A glutamate on the surface of 2-oxoglutarate dehydrogenase E1 from Paenibacillus sat where the heavy and light chains of an antibody Fv came together, within reach of loops from both. That Fv was the starting design for a series of mutants, each made from the running best and compared with it. All structures and outcomes here were computed predictions, and none was checked by experiment.

Target sequence: MKSITIIQPWATLIALGEKKYETRSWPTKHRGPLAIHAGKKIDKEACREHEIRKALERHGYTEDNLPTGAVVAICKLSDCLKSVDTWTDGYELEGRKLIYSPEYEFGDFTPGRFAWELADVNQLHEPIPAKGQQGLWNWEGVRV

Starting Fv: VH: QVQLQESGPGLVKPSETLSLTCTVSGFSVNDYGIHWVRQAPGKGLEWLGVIYIGGITNYNTPFTSRLTISVDTSKNQFSLKLSSVTAADTAVYYCAREYRGSLDHWGQGTLVTVSS VL: EIVLTQSPDFQSVTPKEKVTITCRASQSVGNFLHWYQQKPDQSPKLLIKHADVLRSGIPSRFSGSGSGTDFTLTINSLEAEDAATYYCQQDRNRPWTFGQGTKLEIK

The two are predicted to dock like this:
């Protein structure tokens, strides 16, 4: 199964269904099953941002209890869309899809970047320890 | 550990091209935008533009005809070229790394004087 | 283009006083507003990101507040080393813009 390594808190925000898009400077042709791997790093400053902190607290998370070094969810990569414009209340992706708060606080939708649309997110009951890699990598720990 | 360093000639003649290099280390250039910002003596900060590794650039409106920002990924180097300079282009030039909309690391800056 | 207007342009301050600097945006920037400190002959330094998140390593006497169009940087007990020029910056829209700066000097 393909996996992507994401630093916290963004890996957990995806697993919780709060964050619908993973934003990257590079596109992908991959579609279908995707494992969400939480890297070892936690951006504690990001955890203190108002919308991020609210979303984490709704689910009992703080900067001190986020899983790291583990696969935390399985989902479906359904689309990869370029961010193409900004406007007063959000961002526009190709195909006239609009990104509103709080989604834009959960990512970097600067025009020219790519939003990876995530669907069918299933948080794992127990995170599965795994060593992360850059980019899209093959995770062999669990059959989907 | 994150480092950015500007380099280039400190003196440029009017009508010529100002050319600067930003050498970076301590981070993956694939995940960050590099911005150029300048500051005329005694003045505020002026945003010039940005480049991402995919070559996507965006320039501040007054500079669109004169400014080129580029990257050489094999050398971890970003370049700024500003053509047809005048005395008004005399400034300290900074390169800076973007993370989620803020400039979290800056170079030391390099003074460029435009003078006959 | 989003114009950021800071107030005041200049303030002469006494150590241990509370200092307040404002930044007003010409249109809403949400929380996409950041504060920088620039000491004489130095490059700018990021203090506060996303309106109110203090960067690691920045003294707790610095704080930020606001959203939308009106933002405030506060220094609760000014120290002599805080003499600098302070800039707000928005990344809500391209081009990115800075405020004109607020210079603090020690009396």
């Amino acid at each position: 199964m393909k996996s992507i390594t994401i630093i916290q808190p963004w890996a957990t925000l995806i697993a919780l269904g709060e964050k619908k898009y993973e934003t990257r400077s590079w596109p992908t042709k991959h579609r279908g099953p995707l494992a969400i791997h939480a890297g070892k790093k936690i951006d504690k400053e990001a955890c203190r941002e108002h919308e991020i902190r609210k979303a984490l607290e709704r689910h009992g998370y703080t900067e001190d209890n986020l899983p790291t070094g583990a696969v935390v969810a399985i989902c479906k990569l359904s689309d990869c869309l370029k961010s193409v414009d900004t406007w007063t209340d959000g961002y526009e992706l190709e195909g006239r899809k609009l990104i509103y708060s709080p989604e834009y606080e959960f990512g970097d939708f600067t025009p020219g970047r790519f939003a990876w649309e995530l669907a069918d997110v299933n948080q794992l009951h127990e995170p599965i320890p795994a060593k992360g890699q850059q980019g899209l990598w093959n995770w062999e720990g669990v059959r989907v | 550990q994150v480092q950015l360093q500007e380099s280039g000639p400190g003196l440029v003649k009017p009508s010529e091209t100002l050319s600067l290099t930003c050498t970076v280390s301590g981070f993956s250039v694939n995940d960050y935008g590099i911005h150029w910002v300048r500051q005329a003596p005694g003045k505020g900060l002026e945003w010039l533009g940005v480049i991402y590794i995919g070559g996507i650039t965006n320039y501040n409106t007054p500079f669109t005809s004169r400014l080129t920002i580029s990257v050489d990924t094999s050398k971890n180097q970003f370049s700024l070229k500003l053509s047809s300079v005048t005395a008004a282009d005399t400034a300290v030039y900074y390169c800076a790394r973007e993370y989620r909309g803020s400039l979290d690391h800056w170079g030391q800056g390099t003074l460029v004087t435009v003078s006959s | 283009e989003i114009v950021l207007t800071q107030s005041p342009d200049f303030q002469s301050v006494t150590p241990k006083e509370k200092v307040t600097i404002t930044c007003r945006a010409s249109q809403s920037v949400g929380n996409f507003l950041h504060w920088y400190q620039q000491k004489p002959d130095q490059s700018p330094k990021l203090l506060i990101k996303h309106a109110d998140v203090l960067r690691s390593g920045i003294p707790s006497r610095f704080s930020g507040s606001g959203s939308g169009t009106d933002f405030t940087l506060t220094i609760n007990s000014l120290e002599a080393e805080d003499a600098a020029t302070y800039y707000c910056q928005q990344d809500r829209n391209r081009p990115w813009t800075f405020g004109q700066g607020t210079k603090l000097e020690i009396k």

Residues are numbered sequentially along each chain, without an antibody numbering scheme. The glutamate was target Glu49, which formed a salt bridge with heavy Arg100, hydrogen-bonded to light His50 and lay against light Val53. Nearby, light Lys49 paired with target Glu45. Elsewhere, heavy Tyr52 rested on target Thr110, and light Arg92 reached the backbone around target Thr88.

The first mutant, light F32R, was predicted to improve binding, and it became the running best. The phenylalanine in CDR-L1 had leaned against target Tyr104, and the arginine did the same. Arginine can lie along an aromatic ring while also offering hydrogen bond donors and a positive charge, which may have suited this acidic region of the target.

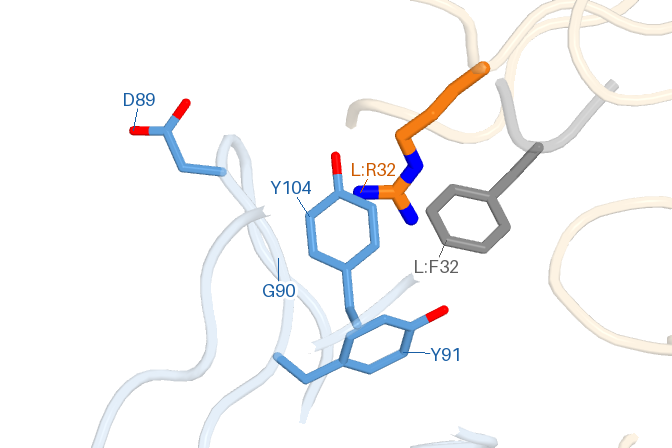
Light F32R near target Asp89, Tyr91 and Tyr104, with the old side chain in gray, the new one in orange and target residues in blue. Each close-up shows one of several predicted models, with close polar atoms joined by dashes; the text goes by what most predictions agree on, which may be fewer bonds.

According to the prediction, light N31Y made binding stronger, so it was carried forward with light F32R. The asparagine, also in CDR-L1, had made no lasting contact with the target, whereas the tyrosine settled against target His50. The larger aromatic side chain probably spanned a gap that asparagine left open.

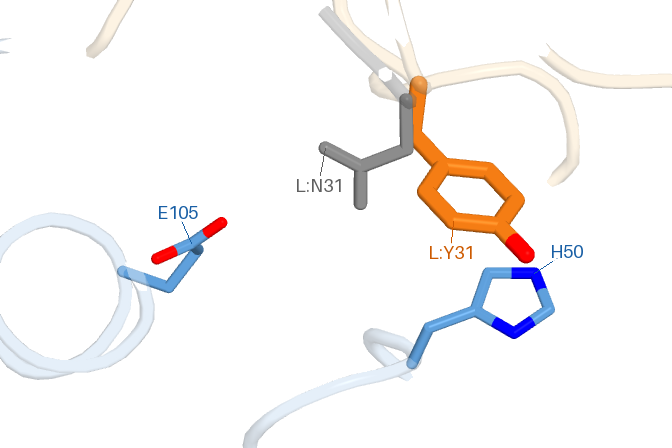
Light N31Y with target His50 and Glu105.

When heavy Y52I went into the binder, modelled affinity for the target fell, and the substitution was dropped. The tyrosine in CDR-H2 had rested on target Thr110 and Pro111, and isoleucine kept those partners. The difference may have been one of shape, since a flat aromatic face tends to fit against a proline ring better than a branched aliphatic group does.

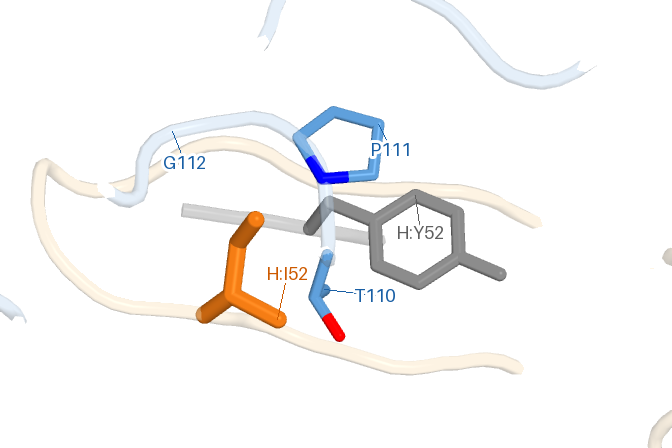
Heavy Y52I beside target Thr110, Pro111 and Gly112.

In the computed comparison, the light R55P mutant performed on par with the running best and was not kept. Arginine at this CDR-L2 position had only grazed target Glu45, as did proline. Despite the opposite charges, the arginine apparently had little interaction to lose.

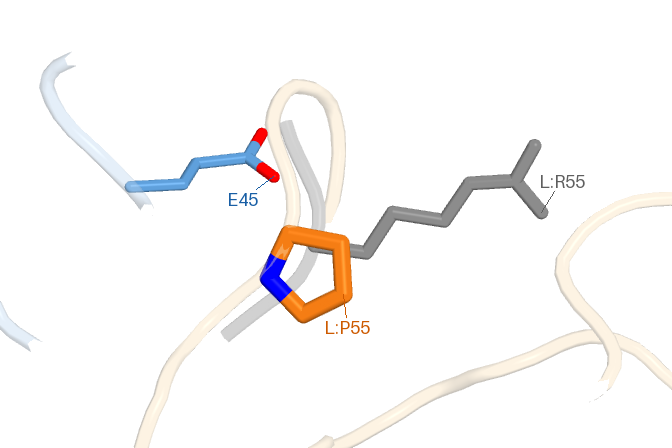
Light R55P and target Glu45.

Next came light R92Q, and binding dropped in the model, so the arginine stayed. From CDR-L3 it had formed a salt bridge with target Asp89 and a hydrogen bond to the backbone of target Thr88. Glutamine merely brushed target Trp87, Thr88 and Asp89. One mutant alone could not separate the loss of arginine's bonds from a poor fit of glutamine.

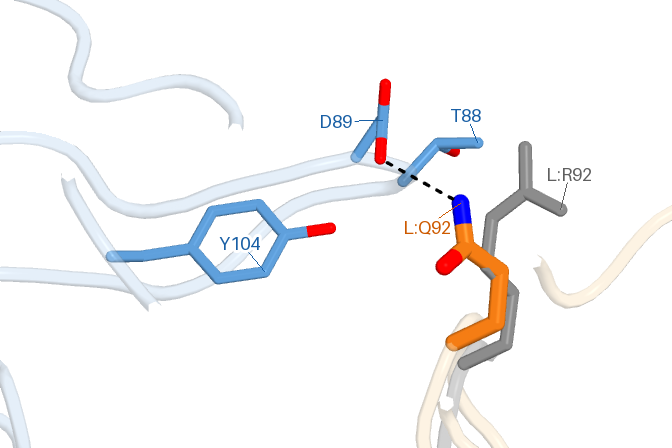
Light R92Q with target Thr88, Asp89 and Tyr104.

Predicted binding after light S56G was about unchanged, and the running best stood. This CDR-L2 residue hydrogen-bonded to target Glu45 through its backbone both before and after the substitution. A main-chain bond needs no particular side chain, which probably explained why glycine served as well as serine.

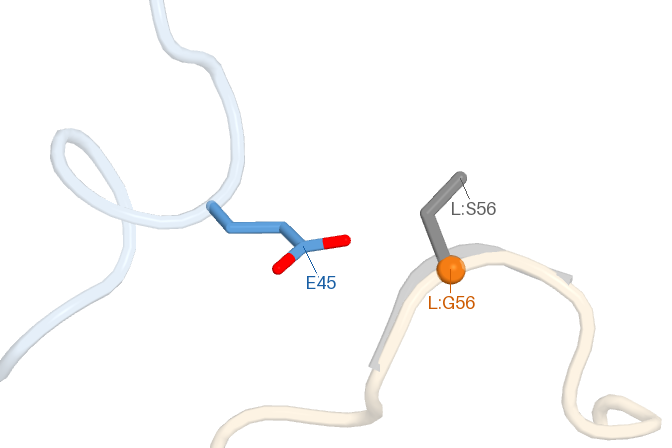
Light S56G next to target Glu45.

Heavy Y52L was expected to weaken binding and was left behind. The CDR-H2 tyrosine had covered both target Thr110 and Pro111, but leucine kept only the threonine. As with isoleucine, hydrophobic bulk alone seemed a poor replacement for the aromatic ring.

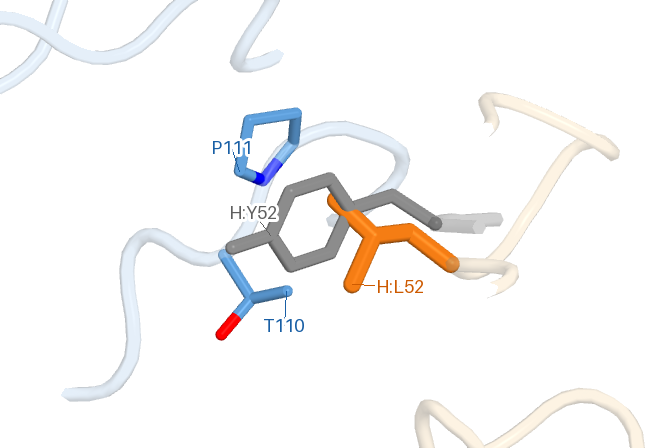
Heavy Y52L with target Thr110 and Pro111.

On this prediction, light R94S made little difference to binding, and it was not adopted. The CDR-L3 arginine had made a salt bridge with target Asp85 and hydrogen bonds to the backbone and side chain of target Thr86, while serine found no consistent partner. However, light Arg32 gained a salt bridge with target Asp89, which may have offset the loss.

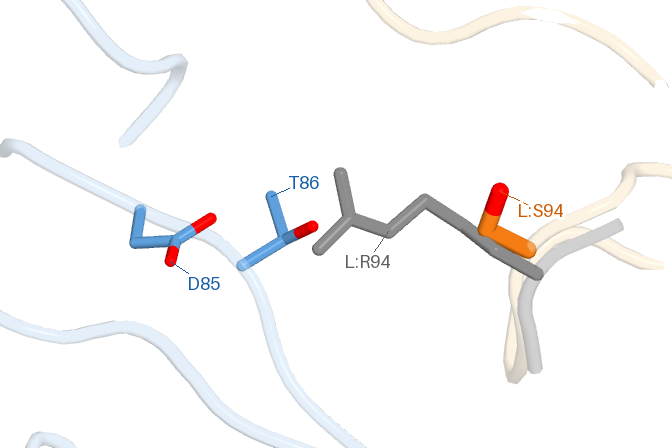
Light R94S alongside target Asp85 and Thr86.

With heavy G33A in the binder, predicted affinity rose, and the substitution joined light F32R/N31Y in the running best. Glycine and alanine at this CDR-H1 position both only skimmed target Thr110, so the contacts did not explain the gain. Alanine restricts the backbone more than glycine does and might have steadied the loop.

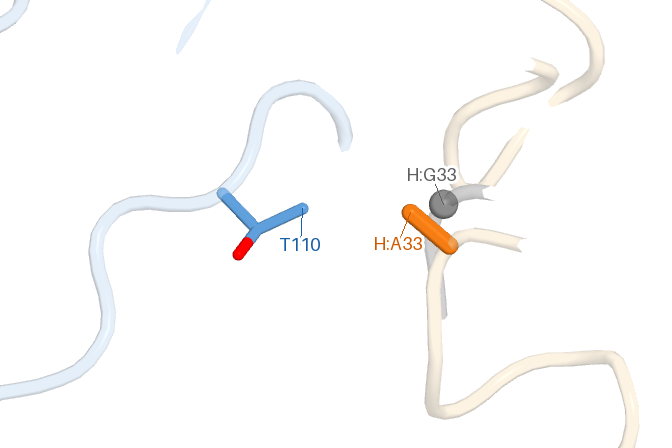
Heavy G33A near target Thr110.

Modelled against the target, the heavy R100N mutant performed far worse than the running best and was set aside. The CDR-H3 arginine had paired with target Glu49, hydrogen-bonded to the backbone of target Glu105 and Gly107, and lain against target Asp108. Asparagine made only glancing contact with target Gly107 and Asp108. It was polar but uncharged, and presumably too short to reach across the same network.

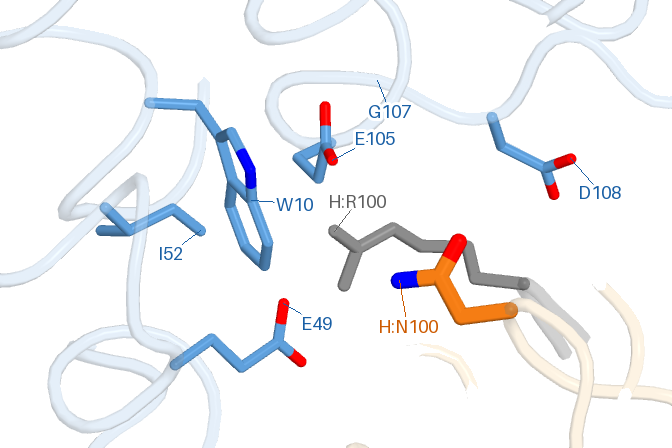
Heavy R100N among target Trp10, Glu49, Glu105, Gly107 and Asp108.

Light R92N was tried next, and computed binding held about steady, so the running best was retained. Arginine's salt bridge to target Asp89 disappeared, along with its packing and backbone hydrogen bond at target Thr88, leaving faint contact with target Trp87, Thr88 and Asp89. Glutamine had lost the same bonds and fared worse, albeit before heavy G33A was added. The bonds therefore seemed dispensable, and the contacts did not reveal why the two amides differed.

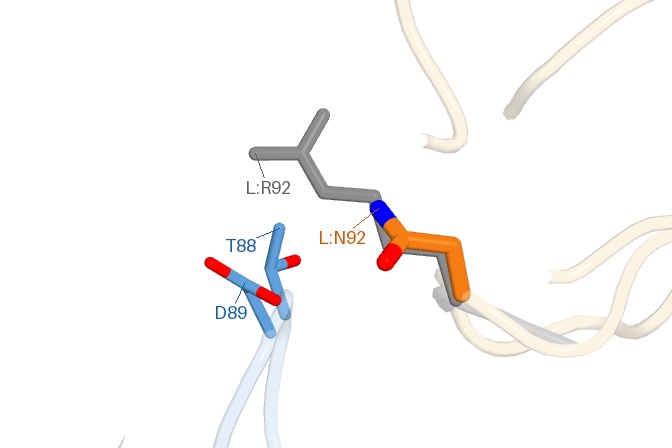
Light R92N beside target Thr88 and Asp89.

After heavy Y52V, predicted binding was greatly reduced, so the tyrosine remained. Valine hardly reached target Thr110 and Pro111, where the ring had sat. Its neighbour, heavy Ile53, lost a backbone-to-backbone hydrogen bond with target Pro111 and its packing against target Gly112 and Arg113, and met target Ser25 instead. Heavy Tyr99 gained a hydrogen bond to target Asp43 and light Arg32 came to rest on target Tyr91, without making up the difference. The pattern suggested that a large residue at heavy position 52 helped seat the surrounding loop.

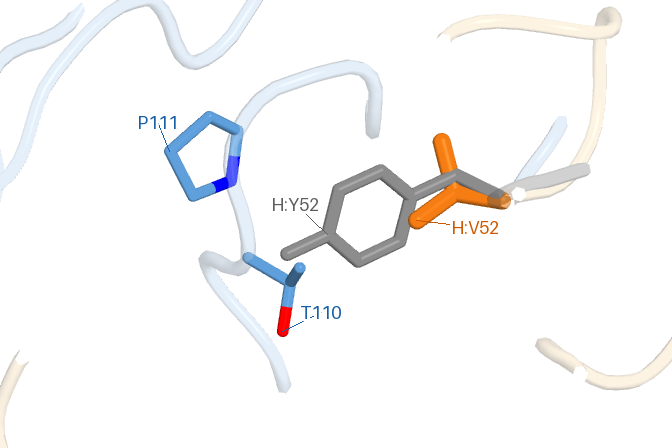
Heavy Y52V with target Thr110 and Pro111, the old binder overlaid on the new pose.

Heavy R100L was expected to weaken binding severely, and the substitution was discarded. Leucine still lay against target Asp108, but it could form neither the salt bridge to target Glu49 nor the hydrogen bonds to the backbone of target Glu105 and Gly107. Light Lys49 picked up a salt bridge with target Glu49, while light Arg32 lost a hydrogen bond to target Tyr91. Together with the asparagine mutant, this implied that the position needed arginine's combination of reach, charge and hydrogen bond donors.

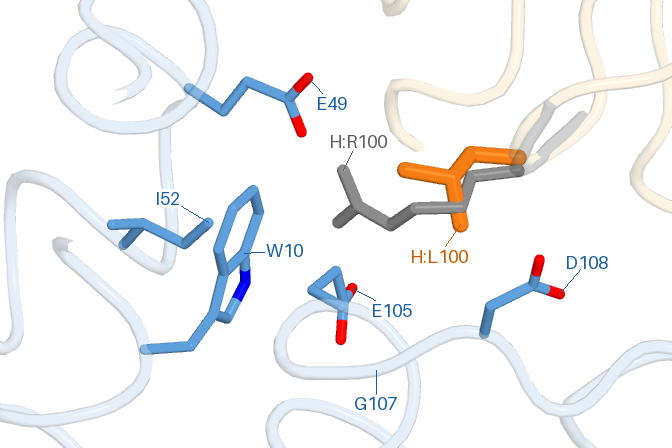
Heavy R100L among target Trp10, Glu49, Glu105, Gly107 and Asp108.

By the model's estimate, light V53W made binding much weaker, and it was not kept. The CDR-L2 valine had nestled against target Glu45, Arg48 and Glu49, whereas tryptophan met only the first two. Heavy Arg100 lost its salt bridge to target Glu49 and its contact with target Asp108, and heavy Asp31 lost a hydrogen bond to target Ser25. New contacts from heavy Ile56 to target Pro111 and from light Asp52 to target His50 did not compensate. The bulky ring probably crowded the site and shifted the interface.

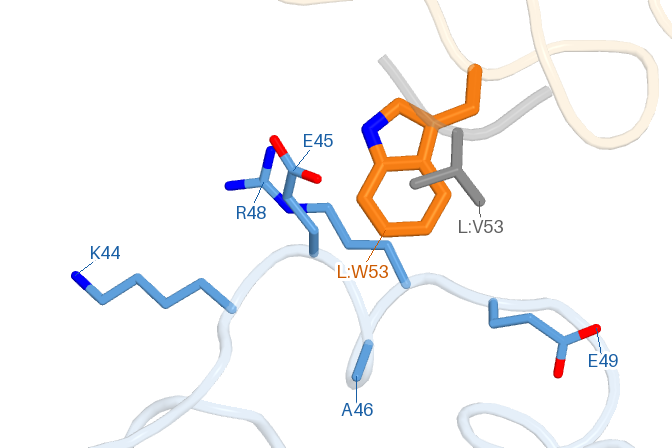
Light V53W beside target Glu45, Arg48 and Glu49.

The best design overall combined light F32R/N31Y with heavy G33A. It was predicted to bind far better than the start, and its interface was modelled with confidence.

Final Fv: VH: QVQLQESGPGLVKPSETLSLTCTVSGFSVNDYAIHWVRQAPGKGLEWLGVIYIGGITNYNTPFTSRLTISVDTSKNQFSLKLSSVTAADTAVYYCAREYRGSLDHWGQGTLVTVSS VL: EIVLTQSPDFQSVTPKEKVTITCRASQSVGYRLHWYQQKPDQSPKLLIKHADVLRSGIPSRFSGSGSGTDFTLTINSLEAEDAATYYCQQDRNRPWTFGQGTKLEIK

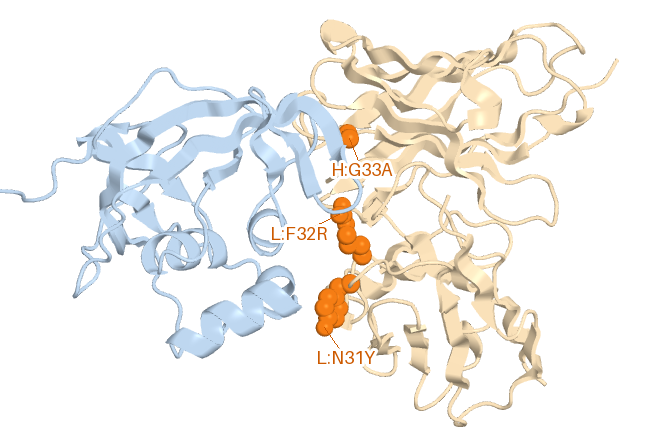
The whole final complex, with the target in pale blue, the binder in pale orange and the side chains that differ from the start as orange spheres.

The predictions favored a binder anchored by arginine at heavy 100, reaching target Glu49 and the backbone of target Glu105 and Gly107, and by tyrosine at heavy 52, covering target Thr110 and Pro111. They also preferred a compact residue at light 53, an aromatic at light 31 against target His50, arginine at light 32 beside target Tyr91 and Tyr104, and alanine over glycine at heavy 33. Light 55, 56 and 94 tolerated the substitutions tried, while light 92 accepted asparagine but lost ground with glutamine. The main things to avoid were shorter, uncharged residues at heavy 100, aliphatic replacements at heavy 52 and bulk at light 53.